The target is the anti-sigma factor antagonist from Anaeromicrobium.

Target sequence: MSLDISYKNAGEEWIVYLSGEIDIYTANKFKETLHELSNQRIKDIKLECTNLTYMDSTGFGVLIGALKKLKAQNKNIIIENPGTNILKLLKITGLDKVFVIK

Starting nanobody, numbered sequentially along the chain: EVQLQASGGGLVQAGGSLRLSCAASGRIDGSAISAWFRQAPGKEREFVTAISESGRRTSYTDSVKGRFTISRDNAKNTVYLEMNSLKPEDTAVYYCATFVIYYDESGNPVDFDEYWGQGTQVTVSS

Predicted complex (target, then binder):
């Protein structure tokens, strides 16, 4: 399982490009990246998911943890272009009302 | 620890029917969504259907609407998938899953669990 992460500072938001899979083997890399961005500056985090092929509960747990920190400053996590399976999971669990889906 | 056991798969001719079962051992605390996914050879696992803990809300992928019915029997801790008018494209390993979101007193999510069964093979011949 592999995950490639890149990001850029887009002024009012962080844009995080995800490629590959988020699971128990890659979740720490994902968590550390989001933690580092929030330590630099708390602002909206946009996850670009076009190339994200898989995310399980470890990935969603990372997102839930990161969101708590952002919500304290009225900031959000935006999930952009989720794949069909990820989008369905967000909808059936109600997490589509917790995160901003685009 | 919660374990899910899927069963009821088999070989059936096109147009036939099968009933899958997903029995849970152990307790799932809180509200849970139960679901079926399937994976055909060489394809990604795809969502098929889901049912709320109460059984009042269901969701189906378009390709199975009108043919598949999800239900649950909470007294038996079991979720069912009735599959009718089966087609060769329904051939796959079918997995049951349960998803649980935990909320704090303020209504904020604080954790997310998922549990998966081993899967049961459904083969539809023409």
């Amino acid at each position: 399982m592999s995950l490639d992460i890149s990001y850029k500072n887009a002024g009012e938001e962080w844009i995080v490009y995800l490629s590959g899979e988020i699971d128990i083997y890659t979740a720490n890399k994902f968590k550390e990246t989001l933690h580092e961005l929030s330590n630099q500056r708390i602002k909206d985090i946009k996850l670009e998911c076009t190339n994200l092929t898989y995310m399980d509960s470890t990935g969603f747990g990372v997102l839930i943890g990161a969101l708590k920190k952002l919500k304290a400053q009225n900031k959000n996590i935006i999930i952009e272009n989720p794949g069909t399976n990820i989008l369905k999971l967000l909808k059936i669990t109600g997490l589509d009302k917790v995160f901003v889906i685009k | 620890e919660v374990q899910l056991q899927a069963s009821g798969g088999g070989l059936v001719q096109a147009g036939g029917s099968l009933r899958l079962s997903c029995a849970a051992s152990g307790r799932i605390d809180g509200s849970a969504i139960s679901a079926w996914f399937r994976q055909a050879p060489g394809k990604e696992r795809e969502f098929v259907t889901a049912i709320s803990e109460s059984g009042r809300r269901t969701s189906y992928t378009d390709s199975v609407k009108g043919r598949f019915t999800i239900s649950r029997d909470n007294a038996k801790n079991t979720v069912y998938l009735e599959m009718n008018s089966l087609k060769p494209e329904d051939t796959a390993v079918y997995y049951c899953a349960t998803f649980v979101i935990y909320y704090d007193e303020s209504g904020n999510p604080v954790d997310f669990d998922e549990y998966w069964g081993q899967g049961t093979q459904v083969t539809v011949s023409s």

Every structure and outcome described here comes from a model's prediction, and none from an experiment.

The first variant puts threonine in place of Ile33, a residue in the binder's CDR1 that rests against the target's Ile92. It is predicted to bind more tightly than the starting nanobody and becomes the best design so far. Thr33 forms a hydrogen bond to the backbone of Ile92, while the binder's Arg45 and Phe47 lose their backbone hydrogen bonds to target Asn85. A smaller side chain may fit better this close to the target's main chain, with the hydroxyl a possible bonus.

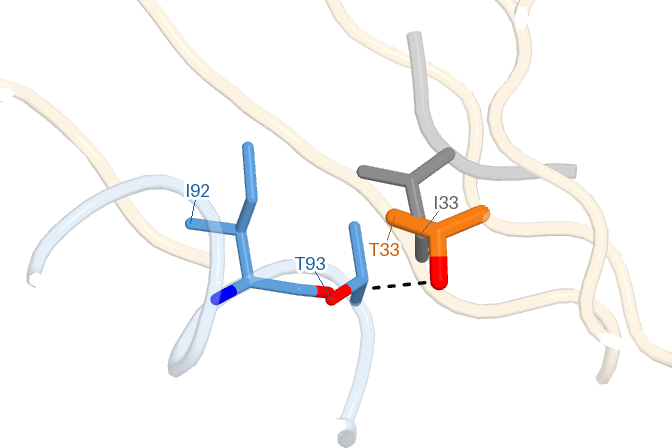
Threonine (orange, new) in place of Ile33 (gray, old), with the target's Ile92 and Thr93 in blue. Here and below, any dashes link polar atoms that lie close in one sampled model; the text goes by what most predictions agree on, which may be fewer bonds.

With Thr33 carried forward, alanine goes in place of Phe112, whose ring reaches from CDR3 to the target's Ser57, Phe60, Ile64, Thr93 and Leu95. This variant is predicted to bind much more weakly. The model finds no reliable way to place it on the target, which suggests that the loop, as it stands, depends on the ring to fill this largely hydrophobic patch.

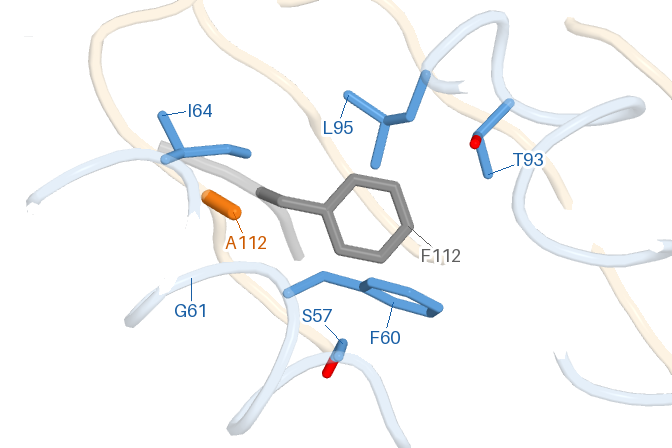
Alanine in place of Phe112, near target Ser57, Phe60, Ile64, Thr93 and Leu95.

Phe99, also in CDR3, lies against the target's Leu89 and Thr93. With proline in place of Phe99, the nanobody is predicted to bind far more weakly, and no convincing complex emerges. Proline removes the aromatic surface and restricts the backbone, and either effect could be costly while the rest of the loop is unchanged.

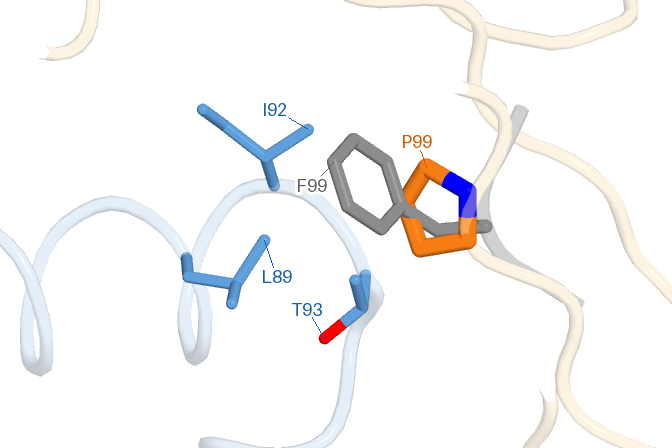
Proline in place of Phe99, near target Leu89, Ile92 and Thr93.

Another variant has leucine in place of Phe99, changing the same contact with target Leu89 and Thr93. It is predicted to bind more weakly than the best design so far. Leucine only grazes those residues and target Ser57. The nanobody shifts, bringing its Glu44 near the similarly charged target Glu21. Hydrophobic character alone apparently does not replace the ring's reach in this setting.

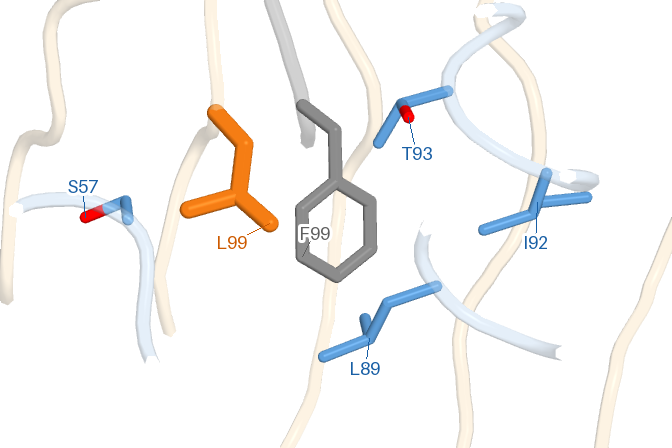
Leucine in place of Phe99, with target Ser57, Leu89, Ile92 and Thr93.

Next comes arginine in place of Glu114. This CDR3 glutamate sits near the target's negatively charged Asp56 and hydrogen bonds to both the backbone and side chain of target Ser57. The variant is predicted to bind much more weakly, and its position on the target is uncertain. Charge reversal looks attractive beside an aspartate, but arginine is longer and its side chain donates hydrogen bonds where glutamate accepts them, so it probably cannot engage Ser57 in the same way.

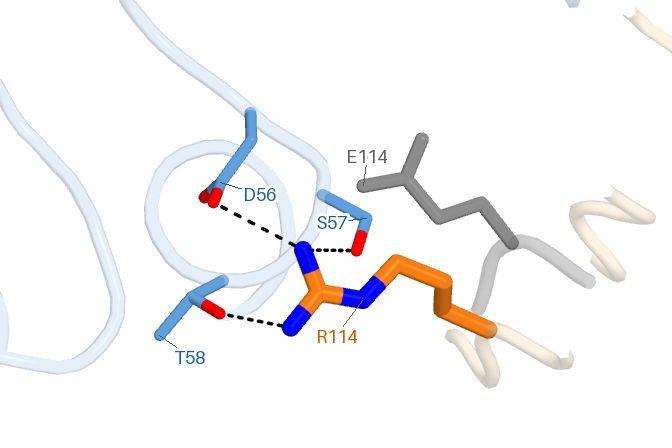
Arginine in place of Glu114, beside target Asp56, Ser57 and Thr58.

Leucine in place of Phe112 changes the side chain covering the target patch around Phe60, Ile64 and Leu95. The result is predicted to bind far more weakly, with no dependable bound arrangement. As with alanine, the likely problem is that this version of CDR3 needs the ring's size and shape.

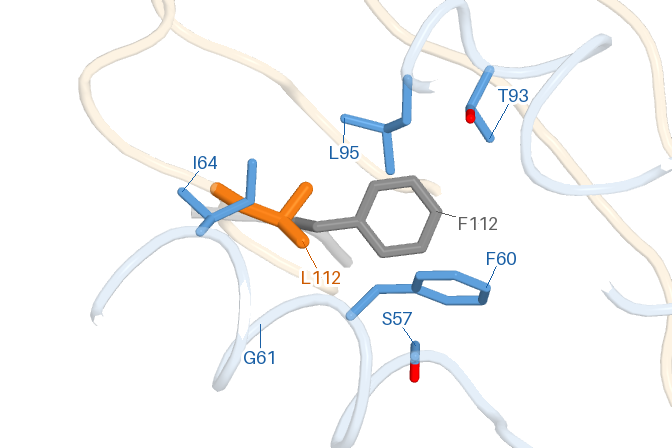
Leucine in place of Phe112, facing target Ser57, Phe60, Ile64, Thr93 and Leu95.

The neighboring CDR3 residue, Asp111, only brushes the target's Gly61 and Ile64. A variant with alanine in place of Asp111 is predicted to bind more weakly. Alanine keeps a faint contact with Ile64, but the binder's Glu114 loses its hydrogen bond to the backbone of target Ser57. The aspartate may therefore help indirectly, by holding the loop in shape.

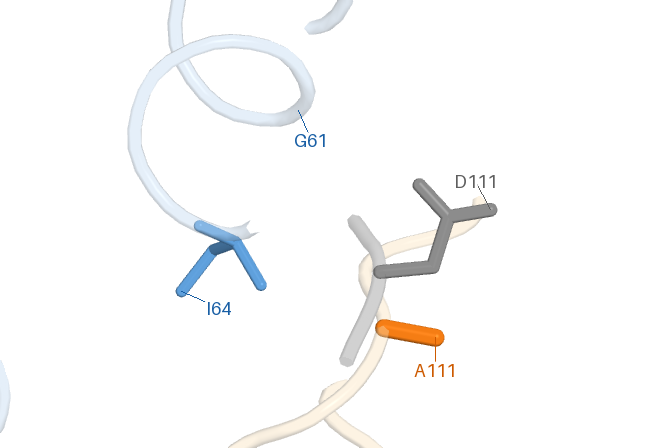
Alanine in place of Asp111, with target Gly61 and Ile64.

Back in CDR1, serine goes in place of Thr33, which hydrogen bonds to the backbone of target Ile92. The nanobody is predicted to bind more weakly, although serine makes the same bond. Since the two residues differ by a methyl group, threonine's branch probably contributes by filling space or steadying the side chain.

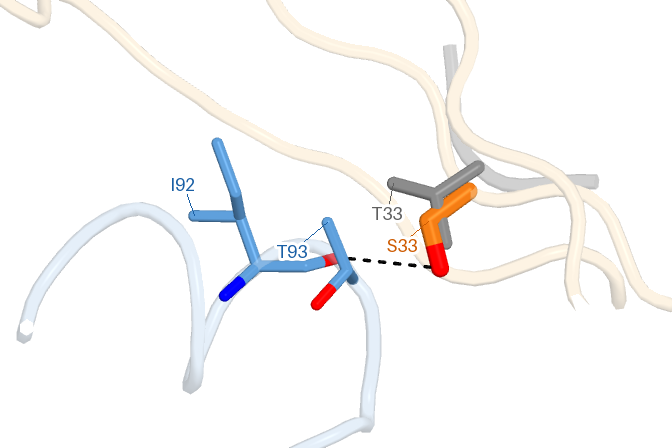
Serine in place of Thr33, beside target Ile92 and Thr93.

Ile101 in CDR3 leans on the target's Leu95. With threonine in place of Ile101, the design is predicted to bind more weakly. Thr101 makes no lasting contact with the target, presumably because it is too short and polar to pair well with the leucine.

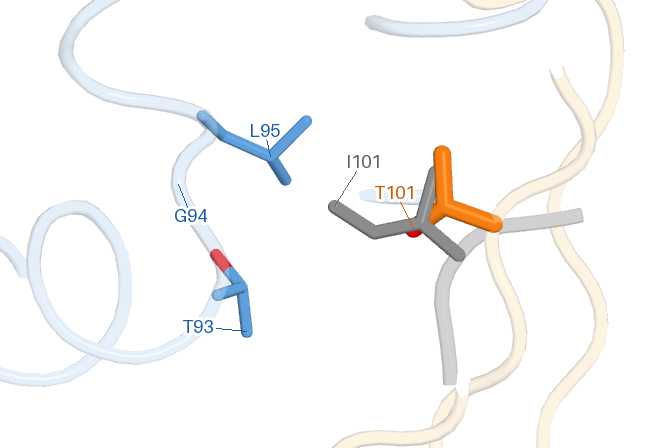
Threonine in place of Ile101, near target Thr93, Gly94 and Leu95.

Tryptophan in place of Thr33 exchanges the small residue bonded to the backbone of target Ile92 for a large aromatic one. This variant is predicted to bind much more weakly. Trp33 keeps a hydrogen bond to that backbone and lies against target Ile92 and Thr93, while Thr93 loses contact with the binder's Phe99 and gains it with Ile101. These contacts do not explain so large a loss, though crowding is possible.

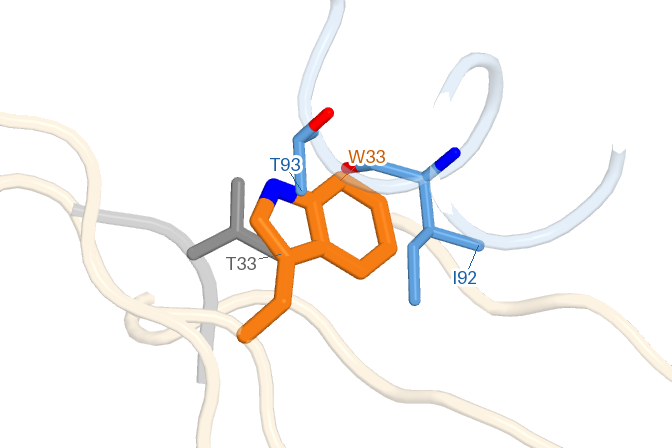
Tryptophan in place of Thr33, with target Ile92 and Thr93.

The next variant combines three mutations: valine in place of Thr33, proline in place of Phe99 and alanine in place of Phe112. On the target, the threonine bonds to the Ile92 backbone, the first ring touches Leu89 and Thr93, and the second covers the patch around Phe60 and Ile64. The combination is predicted to bind more tightly, and all three mutations pass into the best design so far.

Val33 nestles against target Ile92 and Thr93, whereas Pro99 and Ala112 make only glancing contacts. The nanobody settles differently, with framework residues Phe37 and Glu44 now meeting the target's Tyr54 and Glu21, respectively. Two mutations that are each very damaging alone are thus accepted in this company, perhaps because removing both rings permits a new fit. No single mutation can take the credit.

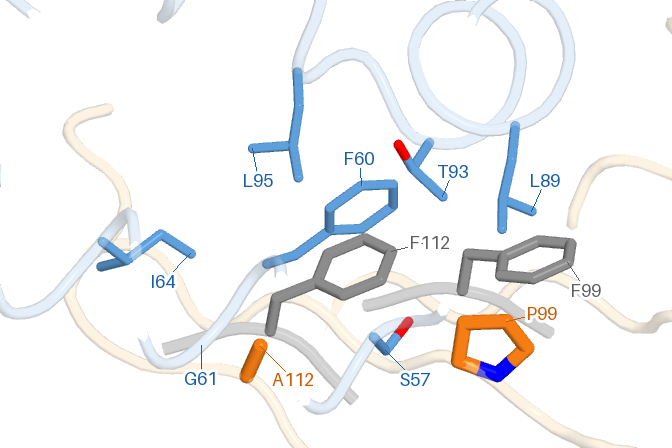
Alanine in place of Phe112 and proline in place of Phe99, with target residues including Ser57, Phe60, Ile64, Leu89 and Thr93.

In this new background, the binder's Glu114 lies against target Asp56 and Ser57 and hydrogen bonds to the backbones of Ser57 and Thr58. Leucine in place of Glu114 gives a variant predicted to bind far more weakly. It has no well-defined position on the target. Leucine removes the repulsion from Asp56, but its side chain cannot form hydrogen bonds, which probably matter more.

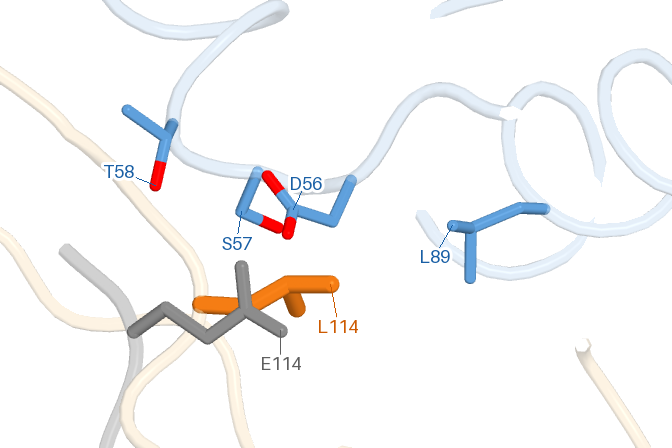
Leucine in place of Glu114, overlaid on the earlier design's pose, with target Asp56, Ser57, Thr58 and Leu89.

Glutamine in place of Glu114 alters the same contacts with target Asp56, Ser57 and Thr58. This variant is predicted to bind much more tightly and becomes the best design so far. Gln114 stays against Asp56 and hydrogen bonds to the backbone and side chain of Ser57. The binder's Ile101 also gains contact with target Thr93, and its Ala112 with target Phe60. The amide likely succeeds by keeping glutamate's length and ability to accept hydrogen bonds while shedding the negative charge.

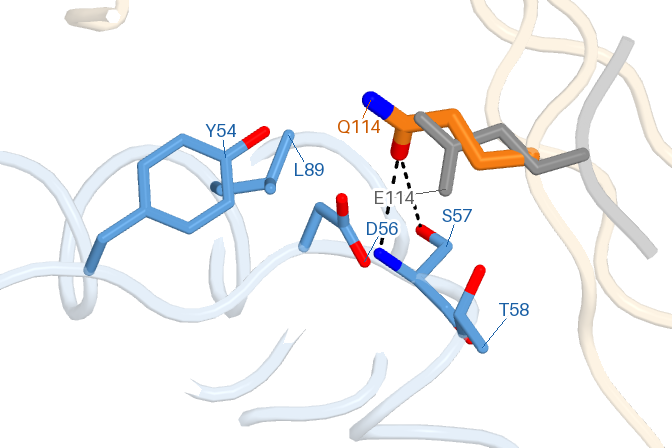
Glutamine in place of Glu114, among target Tyr54, Asp56, Ser57, Thr58 and Leu89.

Pro109 in CDR3 sits against the target's Ile64 and Val98. With phenylalanine in place of Pro109, the nanobody is predicted to bind far more weakly. The model yields no trustworthy complex to inspect, but the aromatic ring may be too large, or the loop may need proline's rigidity.

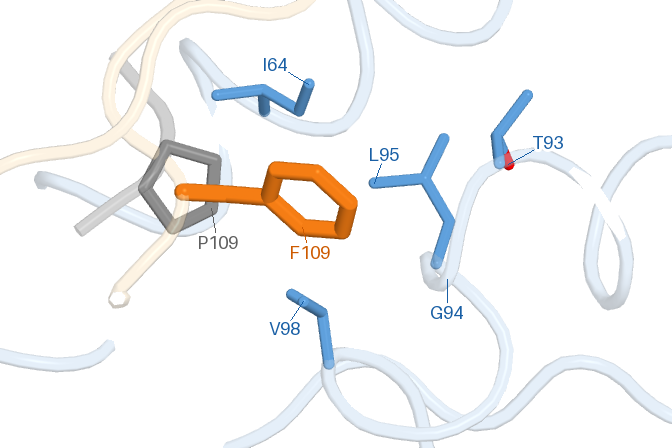
Phenylalanine in place of Pro109, near target Ile64, Leu95 and Val98.

Serine then goes in place of Gln114, the residue touching target Asp56 and hydrogen bonding to Ser57. The variant is predicted to bind more weakly. Ser114 scarcely reaches Ser57 and the hydrogen bonds are gone, suggesting that this position needs length as well as polarity.

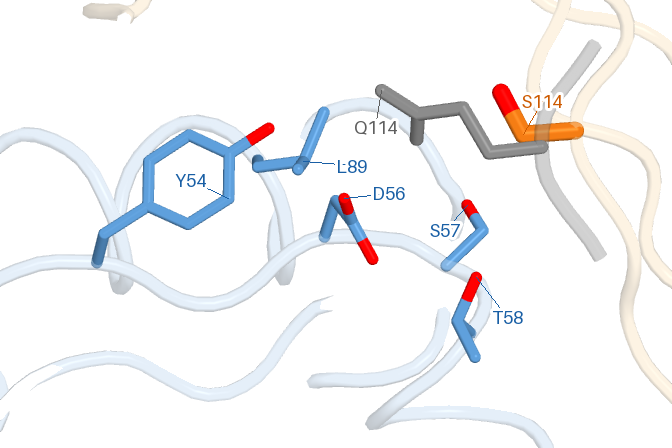
Serine in place of Gln114, among target Tyr54, Asp56, Ser57, Thr58 and Leu89.

Proline in place of Val33 changes the CDR1 contact with target Ile92 and Thr93. This design is predicted to bind much more weakly and cannot be placed on the target with confidence. Although proline is also compact and nonpolar, it lacks a backbone NH and may distort the loop.

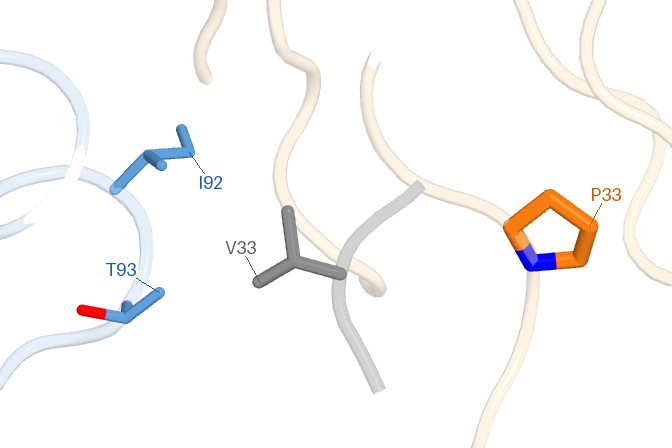
Proline in place of Val33, overlaid on the earlier design's pose, with target Ile92 and Thr93.

In CDR2, the binder's Arg57 hydrogen bonds to the backbone of target Lys91 and lies along Ile92. With isoleucine in place of Arg57, the nanobody is predicted to bind about as tightly as before, so arginine stays. Isoleucine retains the Ile92 contact without the hydrogen bond, implying that this bond adds little on balance.

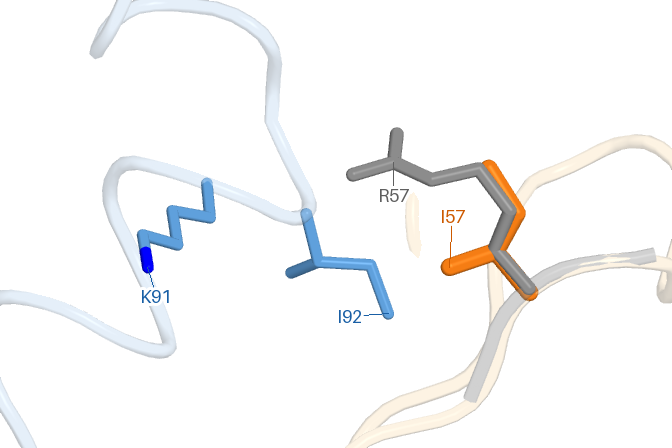
Isoleucine in place of Arg57, beside target Lys91 and Ile92.

Ser52, also in CDR2, has only a light contact with target Ile92. A variant with histidine in place of Ser52 is predicted to bind far more weakly. Histidine touches Ile92 just as lightly, and the binder's Arg45 even gains a salt bridge to target Asp23 and a contact with Tyr54. The contacts leave this loss unexplained.

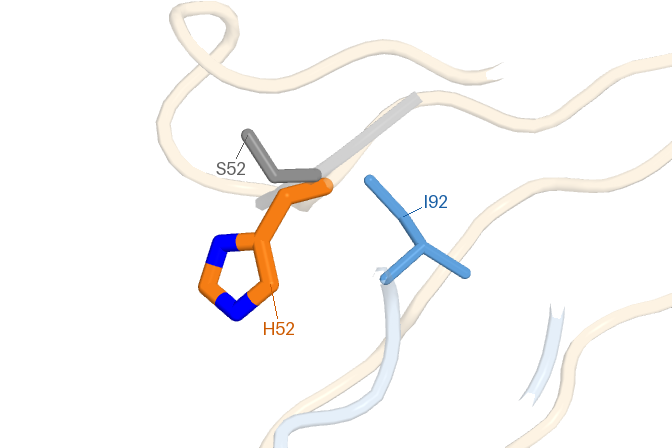
Histidine in place of Ser52, near target Ile92.

Alanine in place of Ser52 removes the hydroxyl from the same residue at the edge of target Ile92. Predicted binding is essentially unchanged, and serine is kept. Alanine also just skims Ile92, so small size seems to matter more here than the hydroxyl.

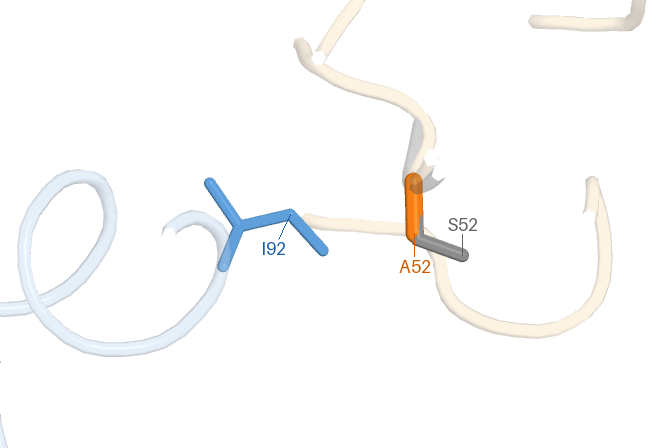
Alanine in place of Ser52, near target Ile92.

The best design overall has valine in place of Ile33, proline in place of Phe99, alanine in place of Phe112 and glutamine in place of Glu114. It is predicted to bind much more tightly than the starting nanobody, and its interface is modelled with confidence.

Final sequence: EVQLQASGGGLVQAGGSLRLSCAASGRIDGSAVSAWFRQAPGKEREFVTAISESGRRTSYTDSVKGRFTISRDNAKNTVYLEMNSLKPEDTAVYYCATPVIYYDESGNPVDADQYWGQGTQVTVSS

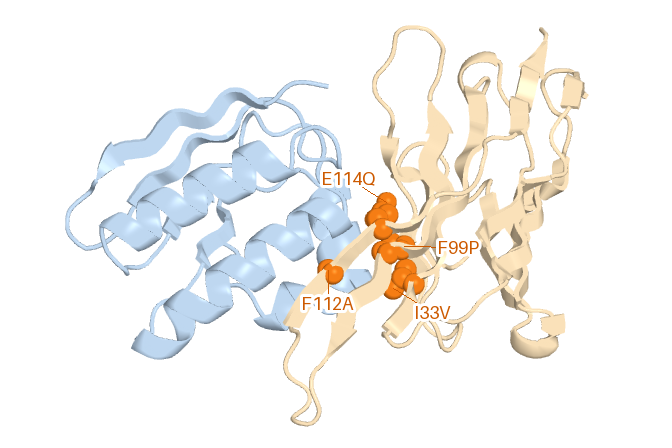
The final complex, with the target pale blue, the binder pale orange and side chains that differ from the start as orange spheres.

Against this target, the predictions favor a neutral, polar side chain at binder position 114, long enough to hydrogen bond to target Ser57 without repelling Asp56. Glutamine does this best of the residues tried. They also favor a small, branched residue at 33 against target Ile92 and Thr93, a hydrophobic isoleucine at 101 against Thr93 and Leu95, and proline at 109 against Ile64 and Val98. Binder positions 99 and 112 are best considered together, since proline and alanine are favored there only when introduced jointly, alongside Val33.

The framework supports these loops in the modelled complex. Its Phe37 meets target Tyr54, its Phe47 rests on target Asn85, Lys88 and Leu89, and its Asp62 forms a salt bridge with Lys88, although no variant tests these positions.

The predictions disfavor bulky rings at binder positions 33, 52 and 109, serine or proline at 33, and arginine, leucine or serine at 114. In the earlier background, they also disfavor threonine at 101, alanine at 111 and replacing either Phe99 or Phe112 alone. There is more freedom in CDR2, where isoleucine at 57 or alanine at 52 leaves predicted binding about the same.